Designing a minibinder against a SUKH-3 domain protein

The surface covered by the binder was a patch of loops, flanked by helix and strand, on a SUKH-3 domain containing protein from Streptomycetaceae. It presented a mixture of aromatic, small polar and acidic side chains. The binder was a minibinder of 65 residues. All structures and effects on binding described here were computed, and however reasonable they look, none was measured.

Target sequence: MKSPPPQEKLDEWLRANGWYPGRENADEAGRLIAIRVNNSKDQGFPLRPWDEVFRFVSSFVGLEFPVPLAPERKFRADPTFGYDGDAELIVELAENLGQRLFPVGWETSENGIVLLDETGRYFYLHHTGAYFLGKNESQALSSLMTGDQEDAEDYYA

Starting binder sequence: MRRSFRSRSLRHLSIEEKVELLQEAIAEGDNSARVRQFAFYLAEELEKHGLDPEAILEFREFLAR

Predicted starting complex, target first:
Amino acid sequence: MKSPPPQEKLDEWLRANGWYPGRENADEAGRLIAIRVNNSKDQGFPLRPWDEVFRFVSSFVGLEFPVPLAPERKFRADPTFGYDGDAELIVELAENLGQRLFPVGWETSENGIVLLDETGRYFYLHHTGAYFLGKNESQALSSLMTGDQEDAEDYYA
Amino acid sequence: MRRSFRSRSLRHLSIEEKVELLQEAIAEGDNSARVRQFAFYLAEELEKHGLDPEAILEFREFLAR
Repeated sequence: MKSPPPQEKLDEWLRANGWYPGRENADEAGRLIAIRVNNSKDQGFPLRPWDEVFRFVSSFVGLEFPVPLAPERKFRADPTFGYDGDAELIVELAENLGQRLFPVGWETSENGIVLLDETGRYFYLHHTGAYFLGKNESQALSSLMTGDQEDAEDYYA
Repeated sequence: MRRSFRSRSLRHLSIEEKVELLQEAIAEGDNSARVRQFAFYLAEELEKHGLDPEAILEFREFLAR
């Protein structure tokens, strides 16, 4: 993984797009997460969220975060983005990692799904493969800001 | 050497390599969610760039099955 941007640049990016420390919308996060839970059940591959999933979505929901060097690519903390068969792919990745996963957002233009695991790591499921974004929220947001990614296989159990 | 859909990342493949890999997977009878997802987006990428209309038709016919 390339060197992350300075924390100052990450903070500027977040605030320029409407985020601030302590931001919450738990009701909207709960609504969207419930939609995704039901969707995954309907696909036959139920996904179950946990506290950190709710906290992340609650903090970022309703905002868009354009990649500065490729602004058509925008991160949205909307767990409802998906497609037919995606829950099976998410479960397969979770099995490879040895951890549960839940969608916490997606990236426009590339149509990748951003996933959170039980240990606080973030992954990115794209039609070309699965990728690692970071070991925590700050690293994951930095990766989304720069567009840098590692192969998820390096993190398989 | 040929890559498979069970290999690691496919992001470094050229569009031509992606088409060939997908055609091989379809010919082998692979109808998994991974193959169908890849076919959907590869057909869109080809169409966006005005490339390989025969492959686009092939992949969309595959997806319609």

In the starting model, a loop of the binder carrying Ser9, Leu10 and Arg11 lay against the target's Thr128 and Tyr131. The binder's second helix placed Ala33, Arg34, Gln37, Phe38 and Tyr41 along the target's Tyr83, Gly85, Leu89, His127 and Thr128. Every substitution below was made in the binder, and each variant was compared with its parent, the best design up to that point.

The first variant, Y41F, was about level with the starting design by the score. In the second helix, Tyr41 had packed against the target's His127. Phenylalanine, the same ring without the hydroxyl, kept that contact and also reached the target's Asn111, while the binder's Arg8 formed a salt bridge with the target's Asp151. These additions brought no net benefit, and the starting design remained the parent.

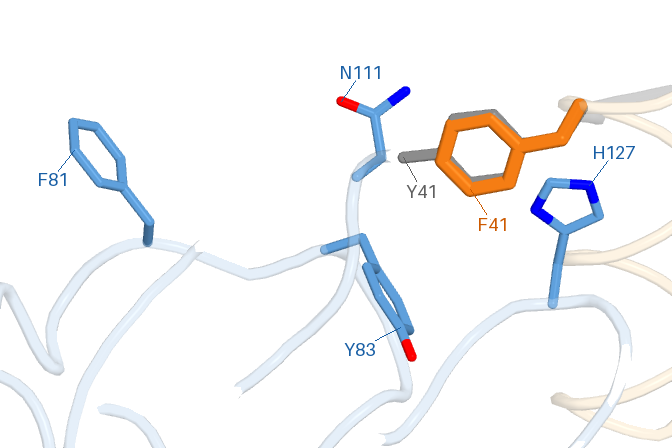
Y41F near the target's Tyr83, Asn111 and His127, with the old side chain in gray, the new one in orange and target residues in blue. The close-ups each come from a single predicted structure, whose polar contacts are dashed; the description keeps to bonds found in a majority of the models.

A33L gave a poorer predicted binder. Ala33, near the beginning of the second helix, had rested its methyl group on the target's Gly85 and Leu89. With leucine there, the binder could not be placed on the target with confidence. Glycine lets a partner come close to the backbone, so leucine may have been too long for the space, although an uncertain model cannot establish a clash.

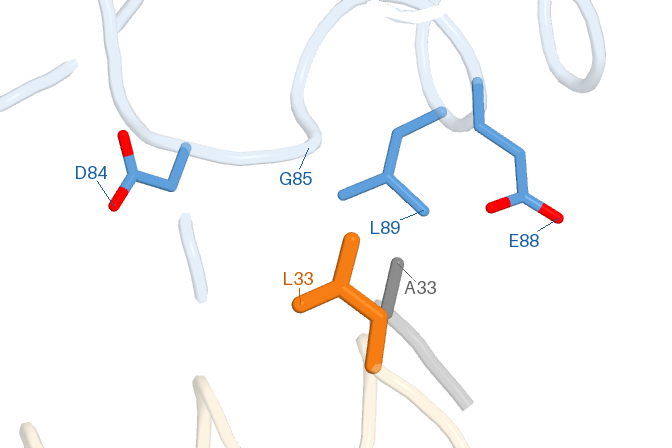
A33L beside the target's Gly85, Glu88 and Leu89.

The double substitution R34L/F38Q was expected to be a much weaker binder. In the parent, Arg34 hydrogen bonded to the backbone of the target's Thr128, and Phe38, a helical turn away, lay against the target's His127 and Thr128. The variant had no reliable binding position. Leucine has no side-chain donor, and glutamine lacks a broad nonpolar face, so either loss could have mattered; this variant could not separate them.

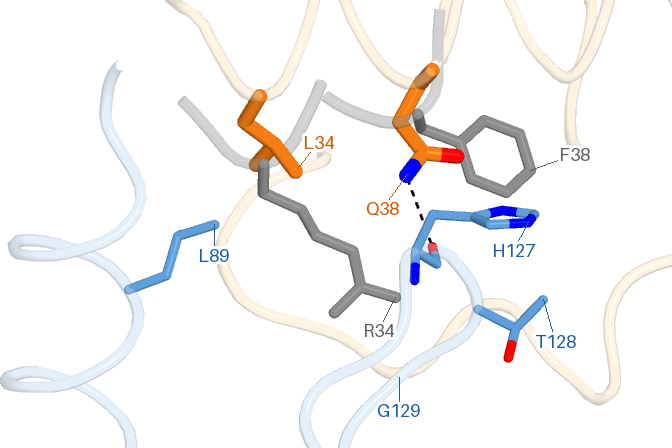
R34L/F38Q with the target's Leu89, His127, Thr128 and Gly129.

Q37V produced a better predicted binder and became the new parent. Gln37, on the contact face of the second helix, had packed against the target's Tyr83. Valine retained that contact and added the target's His127. A compact hydrocarbon probably suited these rings better than a flexible amide, which gives up hydrogen bonds to water when it is buried.

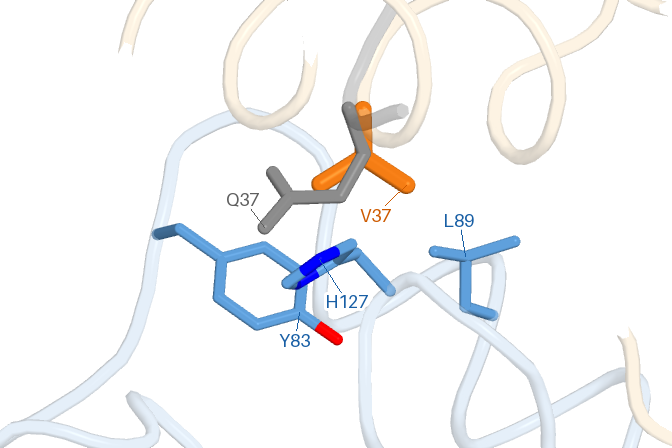
Q37V among the target's Tyr83, Leu89 and His127.

Y41F was then made on the Val37 parent, and the variant was far superior by the score. It was carried forward. In this background Tyr41 already touched the target's Tyr83, Asn111 and His127, and Phe41 had the same partners, so the contacts alone did not explain the gain. One possibility is that Val37 seated the ring in a more enclosed spot, where a hydroxyl was costly. The same substitution had been neutral beside Gln37, which shows how much a result can depend on neighbouring residues.

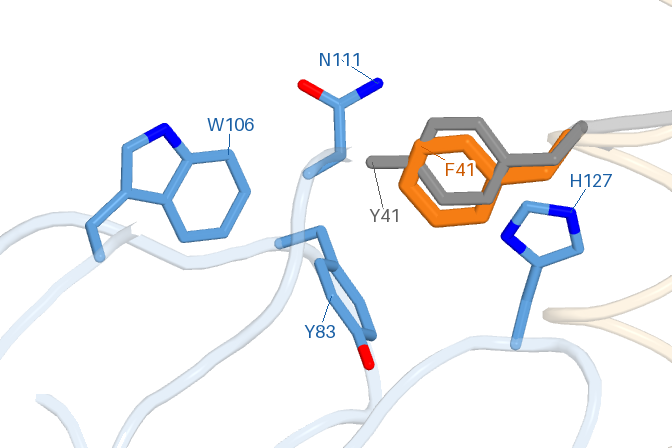
Y41F with the target's Tyr83, Trp106, Asn111 and His127.

With S9R, the design became a much poorer predicted binder. Ser9, in the binder's loop, had both packed on and hydrogen bonded to the target's Tyr131. Arginine made no lasting contact with the target, and the neighbouring Leu10 lost its backbone hydrogen bond to the target's Thr128. Although the acidic Asp151 of the target was nearby, the long side chain seems to have unsettled a loop that serine had allowed to lie close.

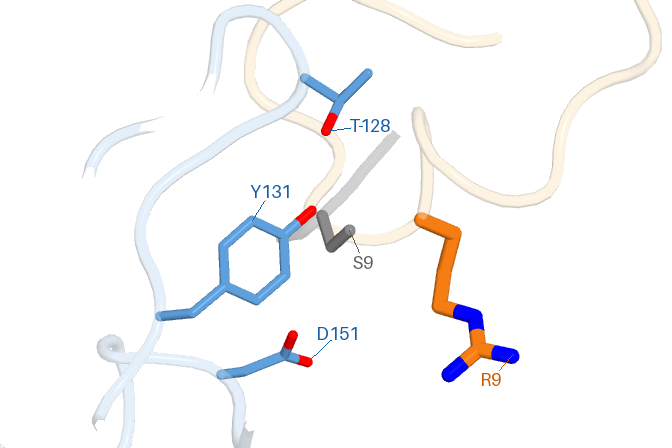
S9R near the target's Thr128, Tyr131 and Asp151.

The R34Y variant was inferior by the score. Arg34's hydrogen bond to the backbone of the target's Thr128 gave way to packing between Tyr34 and the target's Leu89, while the binder's Ala33 lost its own contact with that leucine. The ring thus found a nonpolar partner, but apparently one that did not repay the lost interactions. Tyrosine can donate a hydrogen bond, though with neither the flexibility nor the charge of arginine.

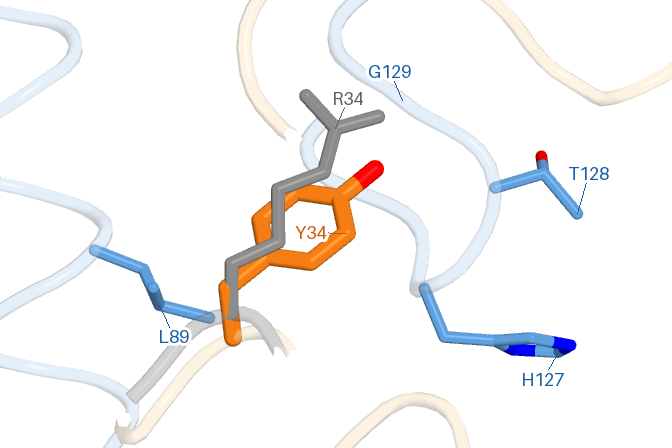
R34Y with the target's Leu89, His127, Thr128 and Gly129.

R34I, at the same helical position, was expected to bind far more weakly than the parent. Isoleucine could not replace the hydrogen bond to the target's Thr128 backbone, and the modelled placement of the binder became uncertain. Since Phe38 was untouched, losing Arg34 was enough by itself to do serious harm. Together with the tyrosine and leucine variants, this suggested that the site favored a long donor able to reach backbone carbonyls.

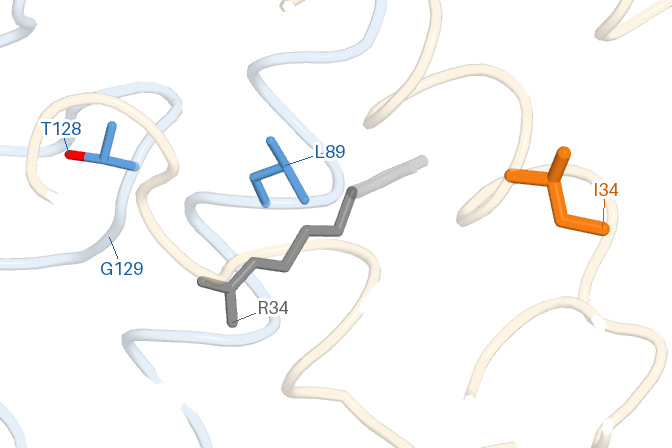
R34I, with the variant laid onto the earlier design's pose, near the target's Leu89, Thr128 and Gly129.

L10P made a far poorer predicted binder. Leu10 had packed on the target's Thr128 and joined it through a backbone-to-backbone hydrogen bond, whereas proline only grazed that residue. The hydrogen bonds from the binder's Ser9 to the target's Tyr131 and from its Arg34 to the target's Thr128 also disappeared. Proline has no amide hydrogen and restricts the backbone, so it probably reshaped the loop, with effects that spread to the helix's contacts.

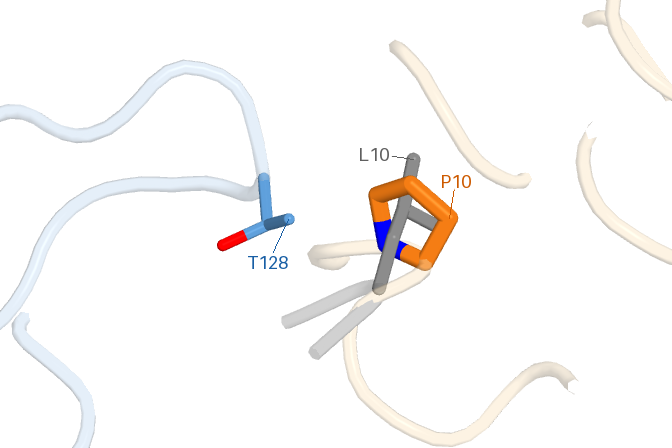
L10P next to the target's Thr128.

For R11Y, the expectation was weaker binding. In the parent's loop, Arg11 lay against the target's Tyr131 and hydrogen bonded to its Gln149. Tyrosine kept the packing but lost the hydrogen bond. Arginine can offer a flat surface to a ring while donating to a polar neighbour, and the aromatic replacement appeared to do only the first of these jobs.

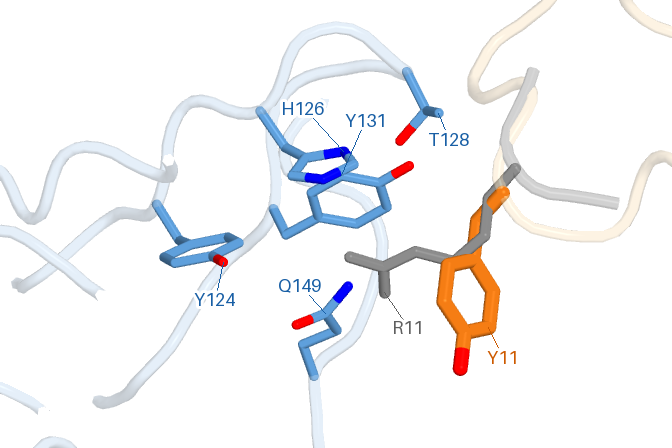
R11Y with the target's Thr128, Tyr131 and Gln149.

The S9I/R11S variant was also inferior to the parent by the score. Ile9 packed against the target's Gly129, Tyr131 and Asp151 but could not make serine's hydrogen bond to Tyr131. Ser11 now bonded to that tyrosine and touched the target's Thr128, while Arg11's link to the target's Gln149 was gone. The loop remained engaged, yet its new contacts seemed to be worth less than the old ones. Neither substitution was tested alone, so their shares of the loss were unknown.

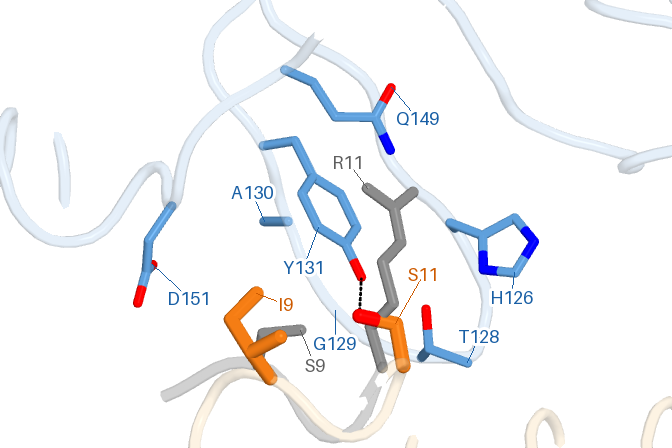
S9I/R11S with the target's Thr128, Gly129, Tyr131, Gln149 and Asp151.

A33V/L42F, both in the second helix, was expected to be a stronger binder and took over as parent. Ala33 had by then been packing on the target's Glu88 and Leu89, and valine extended this to Gly85. Leu42 had no persistent target contact, and Phe42 only brushed the target's His127. Valine may have filled a shallow space that the longer leucine had overfilled in the starting design. However, phenylalanine could also have contributed, perhaps through packing within the binder, and the gain belonged to the pair.

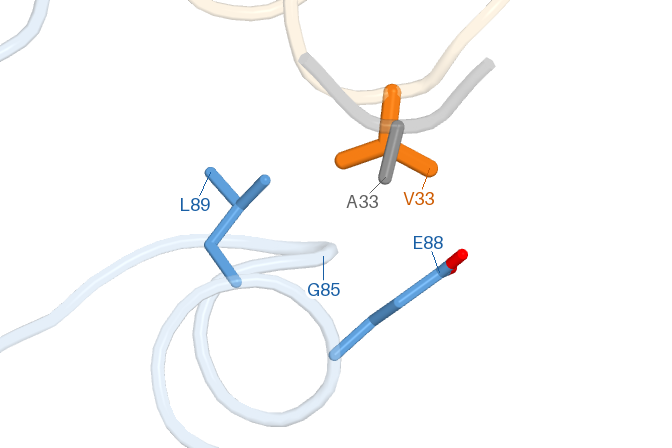
A33V against the target's Gly85, Glu88 and Leu89.

F42W yielded a much poorer predicted binder. Like phenylalanine, tryptophan made only a glancing contact with the target's His127, and the binder's Arg8 even gained a salt bridge to the target's Glu153. The contacts did not account for the decline. The larger ring may have disturbed the binder's own packing.

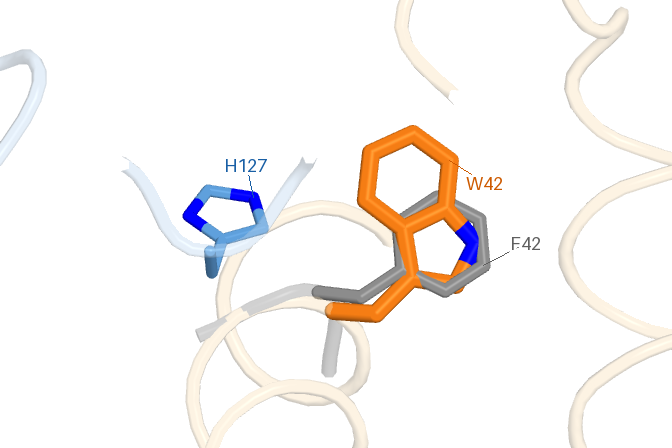
F42W near the target's His127.

By the score, S14P/K48R was inferior to the parent. Position 14, in the binder's loop, made no steady target contact as either serine or proline. Lys48, late in the second helix, had lightly touched the target's Ser109, and arginine did not keep this contact. So little changed at the interface that an indirect cause, such as proline restricting the loop, was plausible.

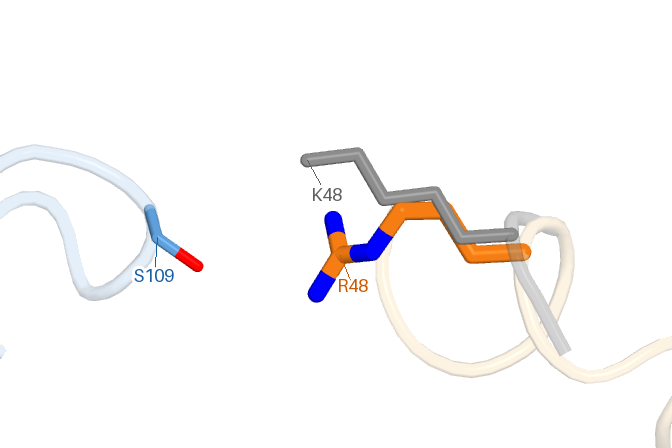
K48R, from the S14P/K48R variant, near the target's Ser109.

E28A/K48R was neither a better nor a poorer predicted binder, and it was not kept. Position 28, in the first helix, stayed clear of the target before and after, and Arg48 again gave up the faint contact with the target's Ser109. That contact therefore looked dispensable. This made S14P the likelier cause of the previous decline, although E28A might have offset a cost of K48R.

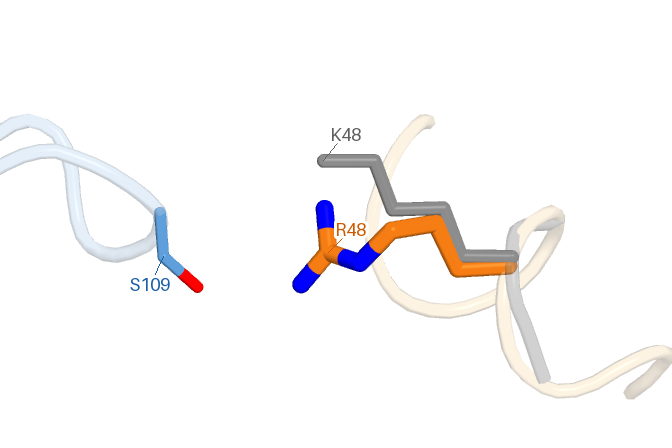
K48R, from the E28A/K48R variant, near the target's Ser109.

R8K left the expected binding essentially unchanged, and the parent was retained. Arginine and lysine at this loop position each made only marginal contact with the target's Glu153. Exchanging one flexible positive side chain for another at the edge of the interface apparently mattered little.

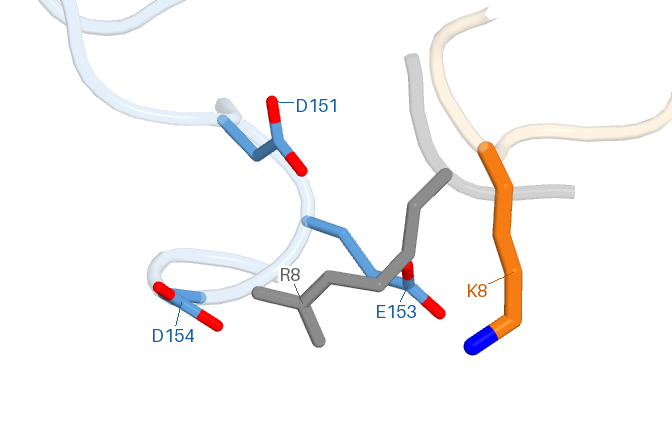
R8K near the target's Asp151, Glu153 and Asp154.

The best design overall carried A33V/Q37V/Y41F/L42F. It was a far better predicted binder than the starting design, and its interface was modelled with confidence.

Final binder sequence: MRRSFRSRSLRHLSIEEKVELLQEAIAEGDNSVRVRVFAFFFAEELEKHGLDPEAILEFREFLAR

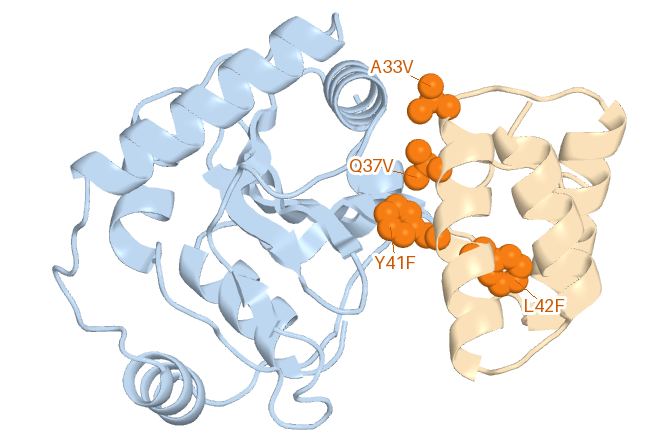
The whole final complex, with the target in pale blue, the binder in pale orange and the side chains that differ from the start as orange spheres.

On the second helix, the predictions favored nonpolar side chains of well-matched size. Val33 covered the target's Gly85, Glu88 and Leu89, and Val37 met Tyr83 and Leu89. Phe41, favored once Val37 was present, lay against the target's Tyr83, Asn111 and His127. Phe38 packed on the target's His127 and Thr128, though its importance was never isolated.

Beside this packing, the predictions favored preserving the binder's hydrogen bonds. These called for arginine at 34 to reach the backbone of the target's His127 and Thr128, a backbone at Leu10 free to pair with Thr128, and arginine at 11 to pack on Tyr131 and bond to Gln149. Position 9 suited a small polar serine, which in the final model packed on the target's Tyr131 and bonded to Asp151. The choices to avoid were leucine at 33, tryptophan at 42, arginine at 9, proline at 10 and possibly 14, and nonpolar or aromatic replacements for Arg34 and Arg11. Extra salt bridges from Arg8 at the rim never coincided with a predicted gain.